Scientist: A lysine on one helix stands out at this site, with two antibody carboxylates reaching toward it. It belongs to a DUF7336 domain-containing protein, and the binder is an antibody Fv.

Target: MQKVYFLYHVLYEDTDDEVAKIIGIYSSYKNAELAMERTKNKPGFIDFPDGFQILEDVLNRDSWVEGFVTYTYPID

Starting Fv: VH: EVQLEESGPELVKPGASVKISCKASGYTFTDYYYNWLRQKPGQGLEWIGWVDEEQSNYNEKFKDKATLTADTSSSIVYMHLSSLTSDDNAVYFCTRGLPIFGLDYWGEGTLLTVSS VL: DILMTQTPLSLPVSLGDQASISCRSSQSLVYVNNEYSLEWYLQKPGQSPTLLIYKASERESGVPDRFSGSGSGTDFTLKISRVEAEDLGVYYCFQQSNFLGTFGAGTKLEVK

Colleague: That is the target's Lys30. Nearby lie its helical Tyr29, Glu33, Leu34, Met36 and Glu37, and a strand from Phe52 to Ile54. Binder residues are marked HC for heavy chain or LC for light, numbered sequentially along each. All structures and binding effects here come from computer modelling, with nothing measured.

Scientist: Each candidate is compared with the baseline, the best design so far. What does HC D52Q do?

Colleague: It is a large predicted loss. HC Asp52, in CDR-H2, lies against the target's Lys30 and forms a salt bridge with it. With neutral glutamine the model cannot place the antibody reliably, suggesting that the charge matters.

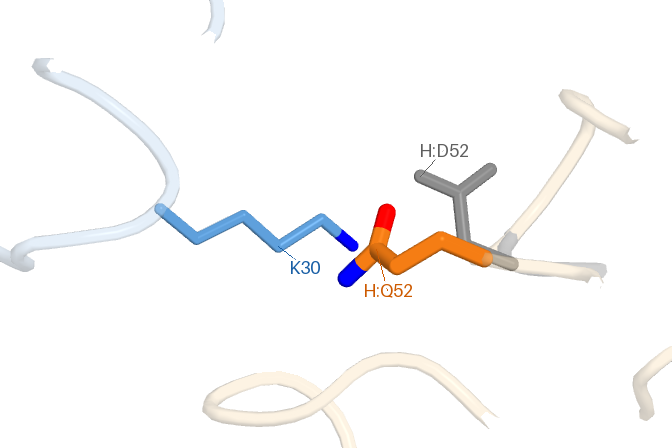
HC D52Q overlaid on the earlier pose near target Lys30, with the old side chain gray, the new orange and the target blue. Each close-up shows one of several predicted models, with close polar atoms joined by dashes; the text goes by what most predictions agree on, which may be fewer bonds.

Scientist: And HC Y32E, in CDR-H1?

Colleague: That is predicted to be harmful. Tyrosine and glutamate both make a backbone hydrogen bond to the target's Lys30, so the contacts leave the drop unexplained.

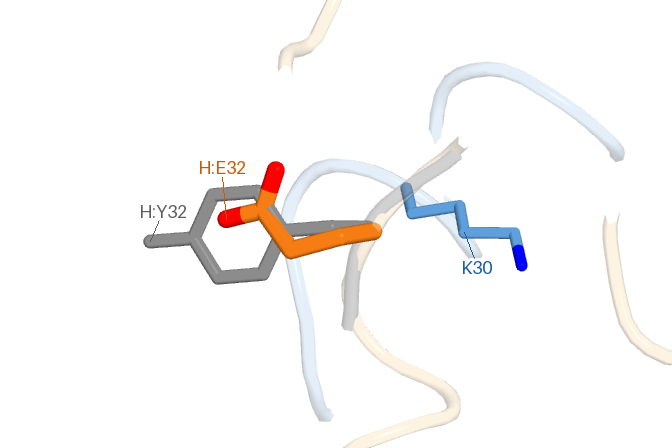
HC Y32E beside target Lys30.

Scientist: What about its neighbor, HC Y33L?

Colleague: A predicted gain, and the new baseline. Tyrosine touches the target's Lys30 and Leu34 and hydrogen-bonds to Glu33, while leucine keeps only Lys30. However, HC Trp50 now meets Leu34, and HC Ile100 gains packing and a backbone hydrogen bond with Glu33. HC Tyr32, Asp52 and Pro99 each give up a contact. The smaller side chain may let its neighbors settle better.

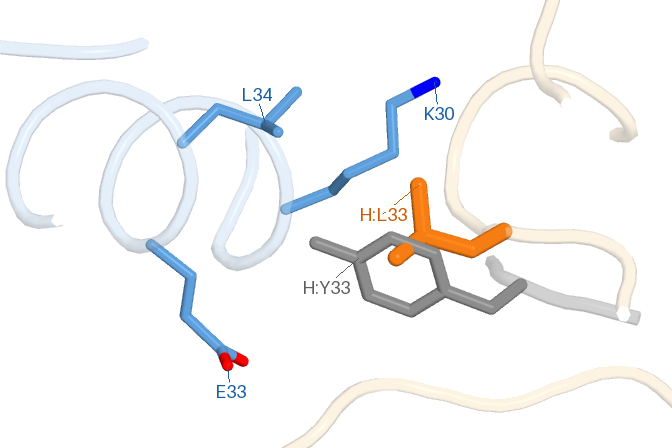
HC Y33L with target Lys30, Glu33 and Leu34.

Scientist: How does LC N33F fare?

Colleague: It is a much poorer predicted binder, with no dependable docking. In CDR-L1, the asparagine hydrogen-bonds to the target's Tyr29 and the Ile54 backbone, rests on Gln53, and pairs backbone to backbone with Phe52. A bulky ring lacking the amide probably cannot sustain that network.

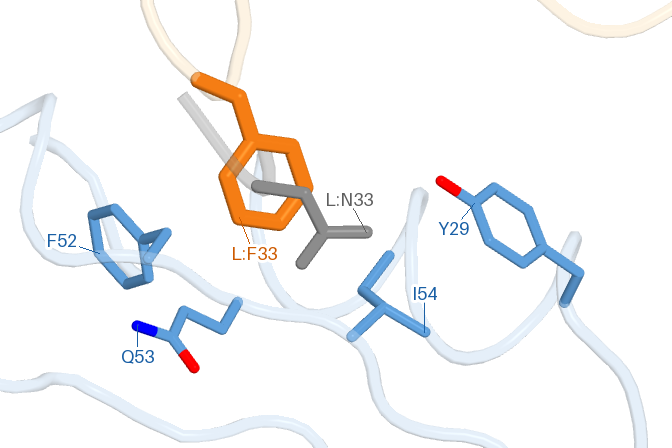
LC N33F with target Tyr29, Phe52, Gln53 and Ile54.

Scientist: Suppose we take HC Y32W.

Colleague: That is predicted to be harmless, without improving on the baseline. Either ring now only grazes the target's Lys30. Given the glutamate result, this position may prefer an aromatic residue for reasons beyond direct contact.

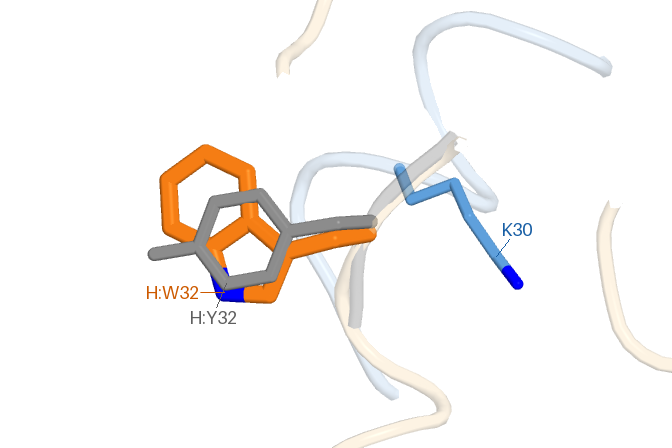
HC Y32W beside target Lys30.

Scientist: What happens with LC V32S?

Colleague: It is expected to be a far weaker binder. This CDR-L1 valine nestles against the target's Met36, Phe52, Gln53 and Ile54. Small, polar serine likely covers that mostly hydrophobic patch poorly, and no reliable complex emerges.

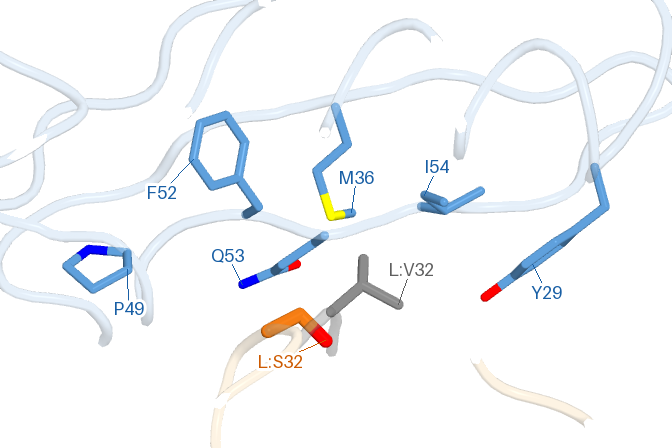
LC V32S with target Tyr29, Met36, Pro49 and Phe52 through Ile54.

Scientist: And HC P99S, in CDR-H3?

Colleague: A large predicted loss. Proline hardly reaches the target's Glu33, whereas serine hydrogen-bonds to it, and LC Asn98 adds a bond to the target's Lys40. But HC Trp50 leaves Leu34, and HC Ile100 loses both its contacts with Glu33. Proline's rigidity may be holding the loop in shape.

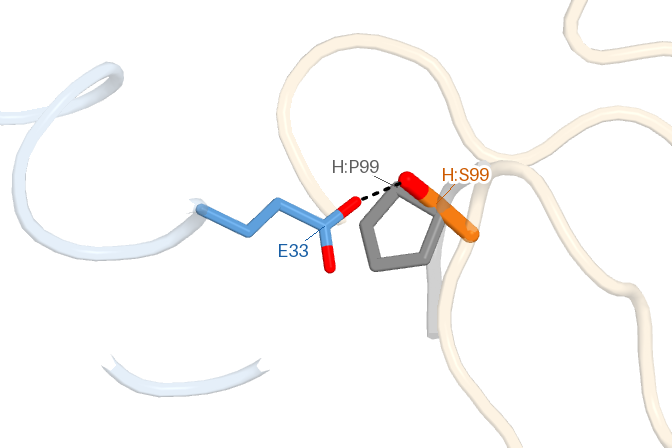
HC P99S beside target Glu33.

Scientist: What does HC L33D give?

Colleague: That swap is predicted to be very harmful, leaving the docking uncertain. Leucine lies against the target's Lys30. Aspartate might seem a natural partner for lysine, but it removes nonpolar surface and could put a negative charge near the target's Glu33.

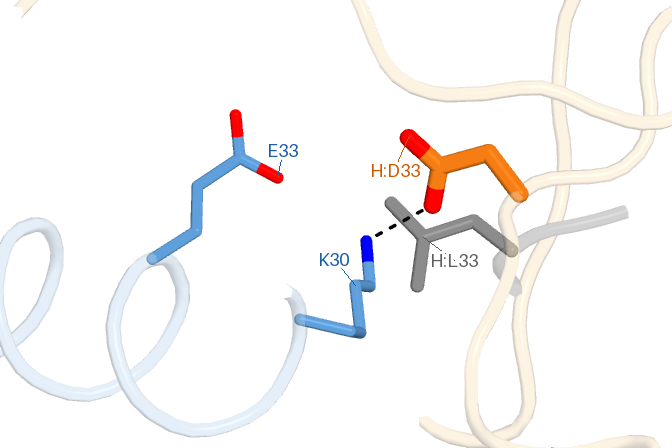
HC L33D with target Lys30 and Glu33.

Scientist: How about LC V32F?

Colleague: It is a poorer predicted binder. Phenylalanine keeps valine's partners and adds the target's Tyr29, while HC Asp52 regains packing on Lys30. Yet LC Asn33 loses its hydrogen bonds to Tyr29 and Ile54, and LC Val30 comes off the target's Asp50. The ring seems to crowd its own loop.

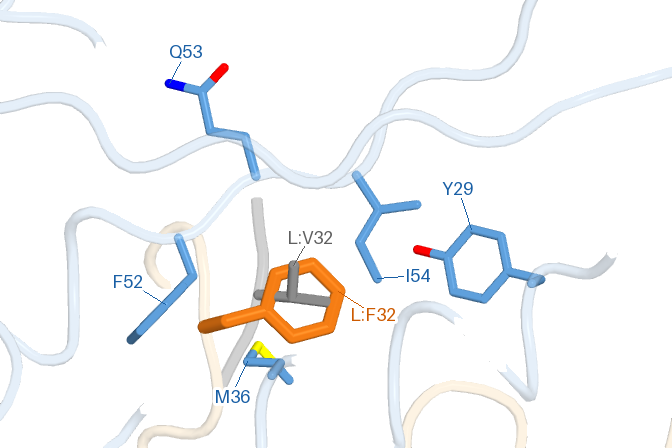
LC V32F with target Tyr29, Met36 and Phe52 through Ile54.

Scientist: And HC D52N?

Colleague: Predicted binding falls sharply, and the model finds no trustworthy arrangement. Asparagine is close to aspartate in size but cannot form the salt bridge to the target's Lys30. With both amides faring badly, charge is the likely requirement.

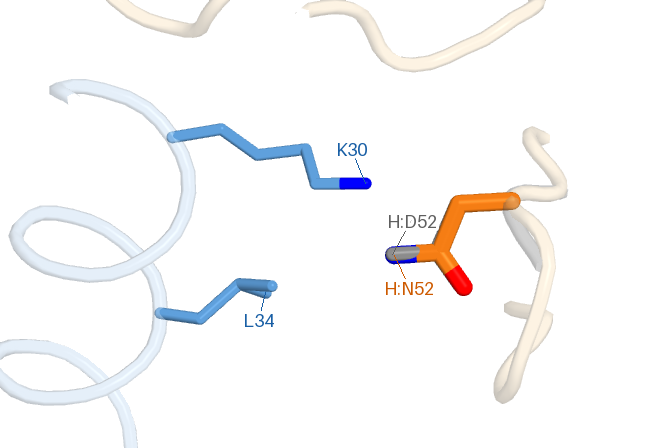
HC D52N overlaid on the earlier pose, with target Lys30 and Leu34.

Scientist: What comes of LC Y31F?

Colleague: Little change is predicted, so the baseline stays. The CDR-L1 ring still rests on the target's Glu33 and Met36. Its hydrogen bond to Glu33 goes, as do HC Ile100's contacts there. The hydroxyl appears dispensable.

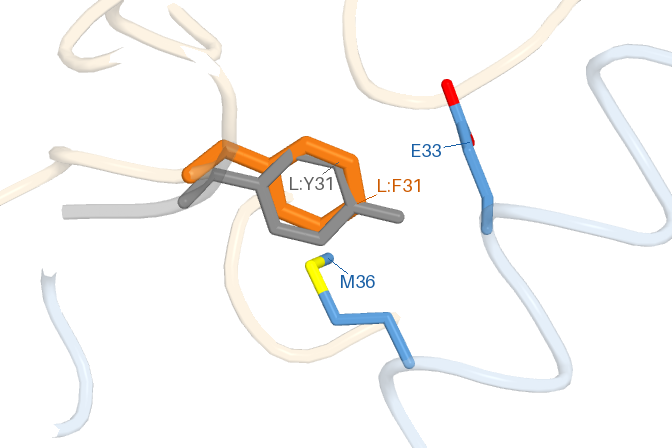
LC Y31F with target Glu33 and Met36.

Scientist: And HC L98W?

Colleague: That one is expected to bind much more weakly. The CDR-H3 leucine fits against the target's Tyr29 and Lys30. Tryptophan yields no convincing complex, perhaps because it is too large for the space.

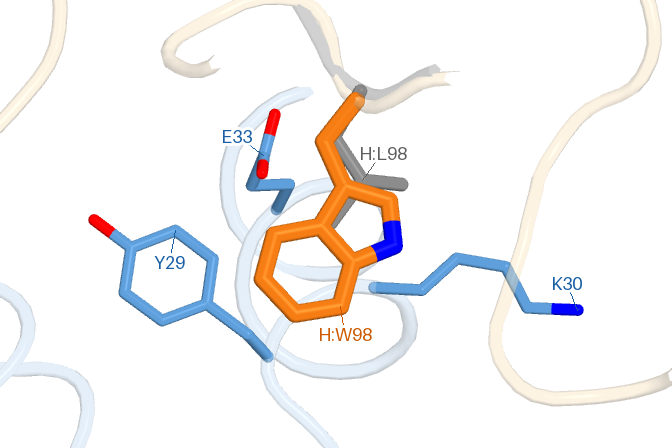
HC L98W with target Tyr29, Lys30 and Glu33.

Scientist: What about HC I100S, in the same loop?

Colleague: It is predicted to be helpful, and joins HC Y33L in the baseline. Isoleucine touches the target's Tyr29 and Glu33, with a backbone hydrogen bond to the latter. Serine keeps the Tyr29 contact and bonds to Glu33 through its side chain. A hydroxyl plausibly suits that carboxylate better than a branched hydrocarbon does.

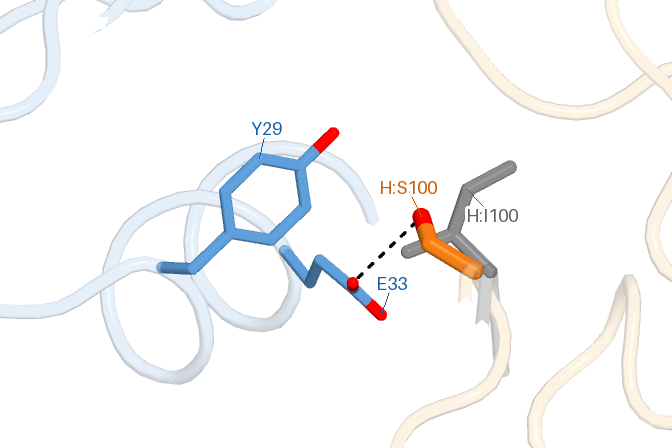
HC I100S with target Tyr29 and Glu33.

Scientist: How does HC L98P compare?

Colleague: It comes out as a predicted loss. Proline holds on to the target's Lys30 but loses Tyr29, although HC Ser100 gains a backbone hydrogen bond to Glu33. Taken with tryptophan, this suggests leucine has the size and shape to span both residues.

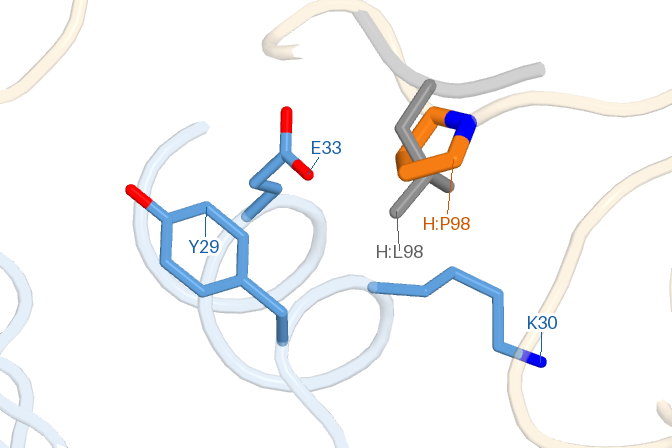
HC L98P with target Tyr29, Lys30 and Glu33.

Scientist: And HC P99W?

Colleague: A weaker binder is expected. Tryptophan reaches much further than proline, covering the target's Glu33, Leu34 and Glu37 and making a backbone hydrogen bond to Glu33. HC Ser100 and LC Asn98 also gain bonds. However, LC Asn33 loses the target's Tyr29, LC Ser97 loses Lys40, and LC Phe99 loses Glu33. As with serine, new contacts seem not to repay the disturbance of replacing proline.

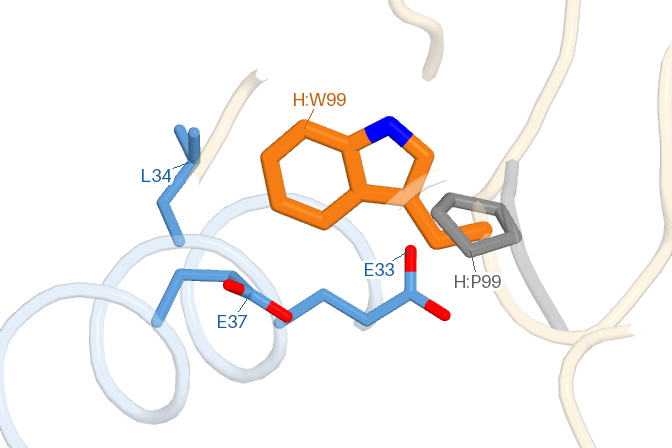
HC P99W with target Glu33, Leu34 and Glu37.

Scientist: What does LC V32F do with HC Ser100 in place?

Colleague: It is again predicted to be harmful. The ring has the same partners as valine, and HC Asp52 and Ser100 each gain a contact. But LC Asn33's bonds to the target's Tyr29 and Ile54 disappear as before, along with LC Val30's contact with Asp50. The repetition supports the idea of crowding.

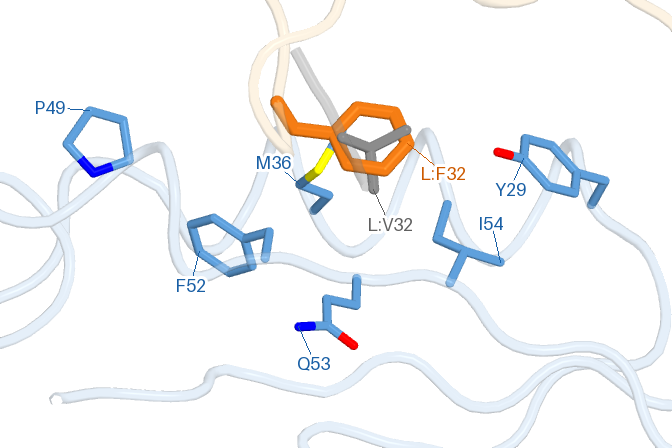
LC V32F with target Tyr29, Met36, Pro49 and Phe52 through Ile54.

Scientist: And LC F99G, in CDR-L3?

Colleague: The prediction is essentially neutral, and the swap is not kept. Phenylalanine lies across the target's Glu33, Leu34 and Glu37, while glycine just brushes Glu37. LC Tyr31 loses its hydrogen bond to Glu33, and HC Ser100 gains a backbone one. The ring apparently contributes less than its footprint suggests.

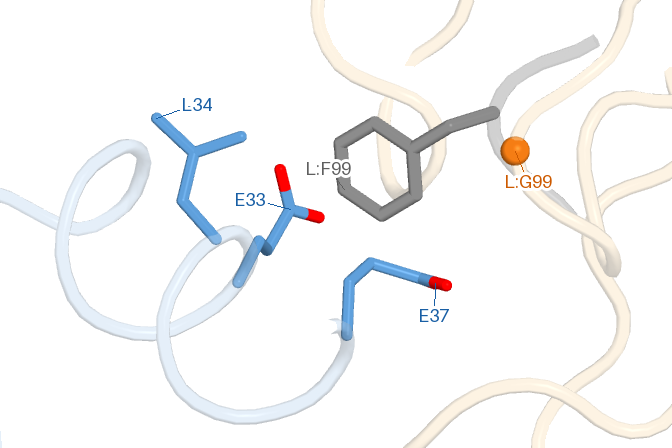
LC F99G with target Glu33, Leu34 and Glu37.

Scientist: Which design is best overall?

Colleague: HC Y33L/I100S, a far better predicted binder than the start, with a confidently modelled interface.

Final Fv: VH: EVQLEESGPELVKPGASVKISCKASGYTFTDYLYNWLRQKPGQGLEWIGWVDEEQSNYNEKFKDKATLTADTSSSIVYMHLSSLTSDDNAVYFCTRGLPSFGLDYWGEGTLLTVSS VL: DILMTQTPLSLPVSLGDQASISCRSSQSLVYVNNEYSLEWYLQKPGQSPTLLIYKASERESGVPDRFSGSGSGTDFTLKISRVEAEDLGVYYCFQQSNFLGTFGAGTKLEVK

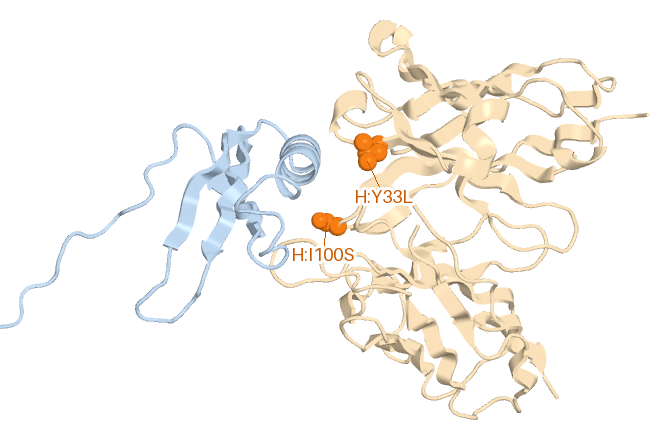
The final complex, target pale blue and binder pale orange, with changed side chains as orange spheres.

Scientist: So what does this target want from a binder?

Colleague: Around its Lys30, the predictions favor a negative charge at HC position 52, alongside HC Glu53, and leucines at HC positions 33 and 98, the latter also reaching Tyr29. Near its Glu33, they favor a small hydrogen-bond donor, HC Ser100, with proline kept just before it. Its Met36 and strand suit the compact, hydrophobic LC Val32 and the amide of LC Asn33.

There is latitude at LC Phe99, in the hydroxyl of LC Tyr31, and for another aromatic at HC Tyr32. The predictions argue against neutralizing HC Asp52, putting acids at HC positions 32 or 33, making LC Val32 polar, or forcing large rings into HC positions 98 and 99 or LC positions 32 and 33.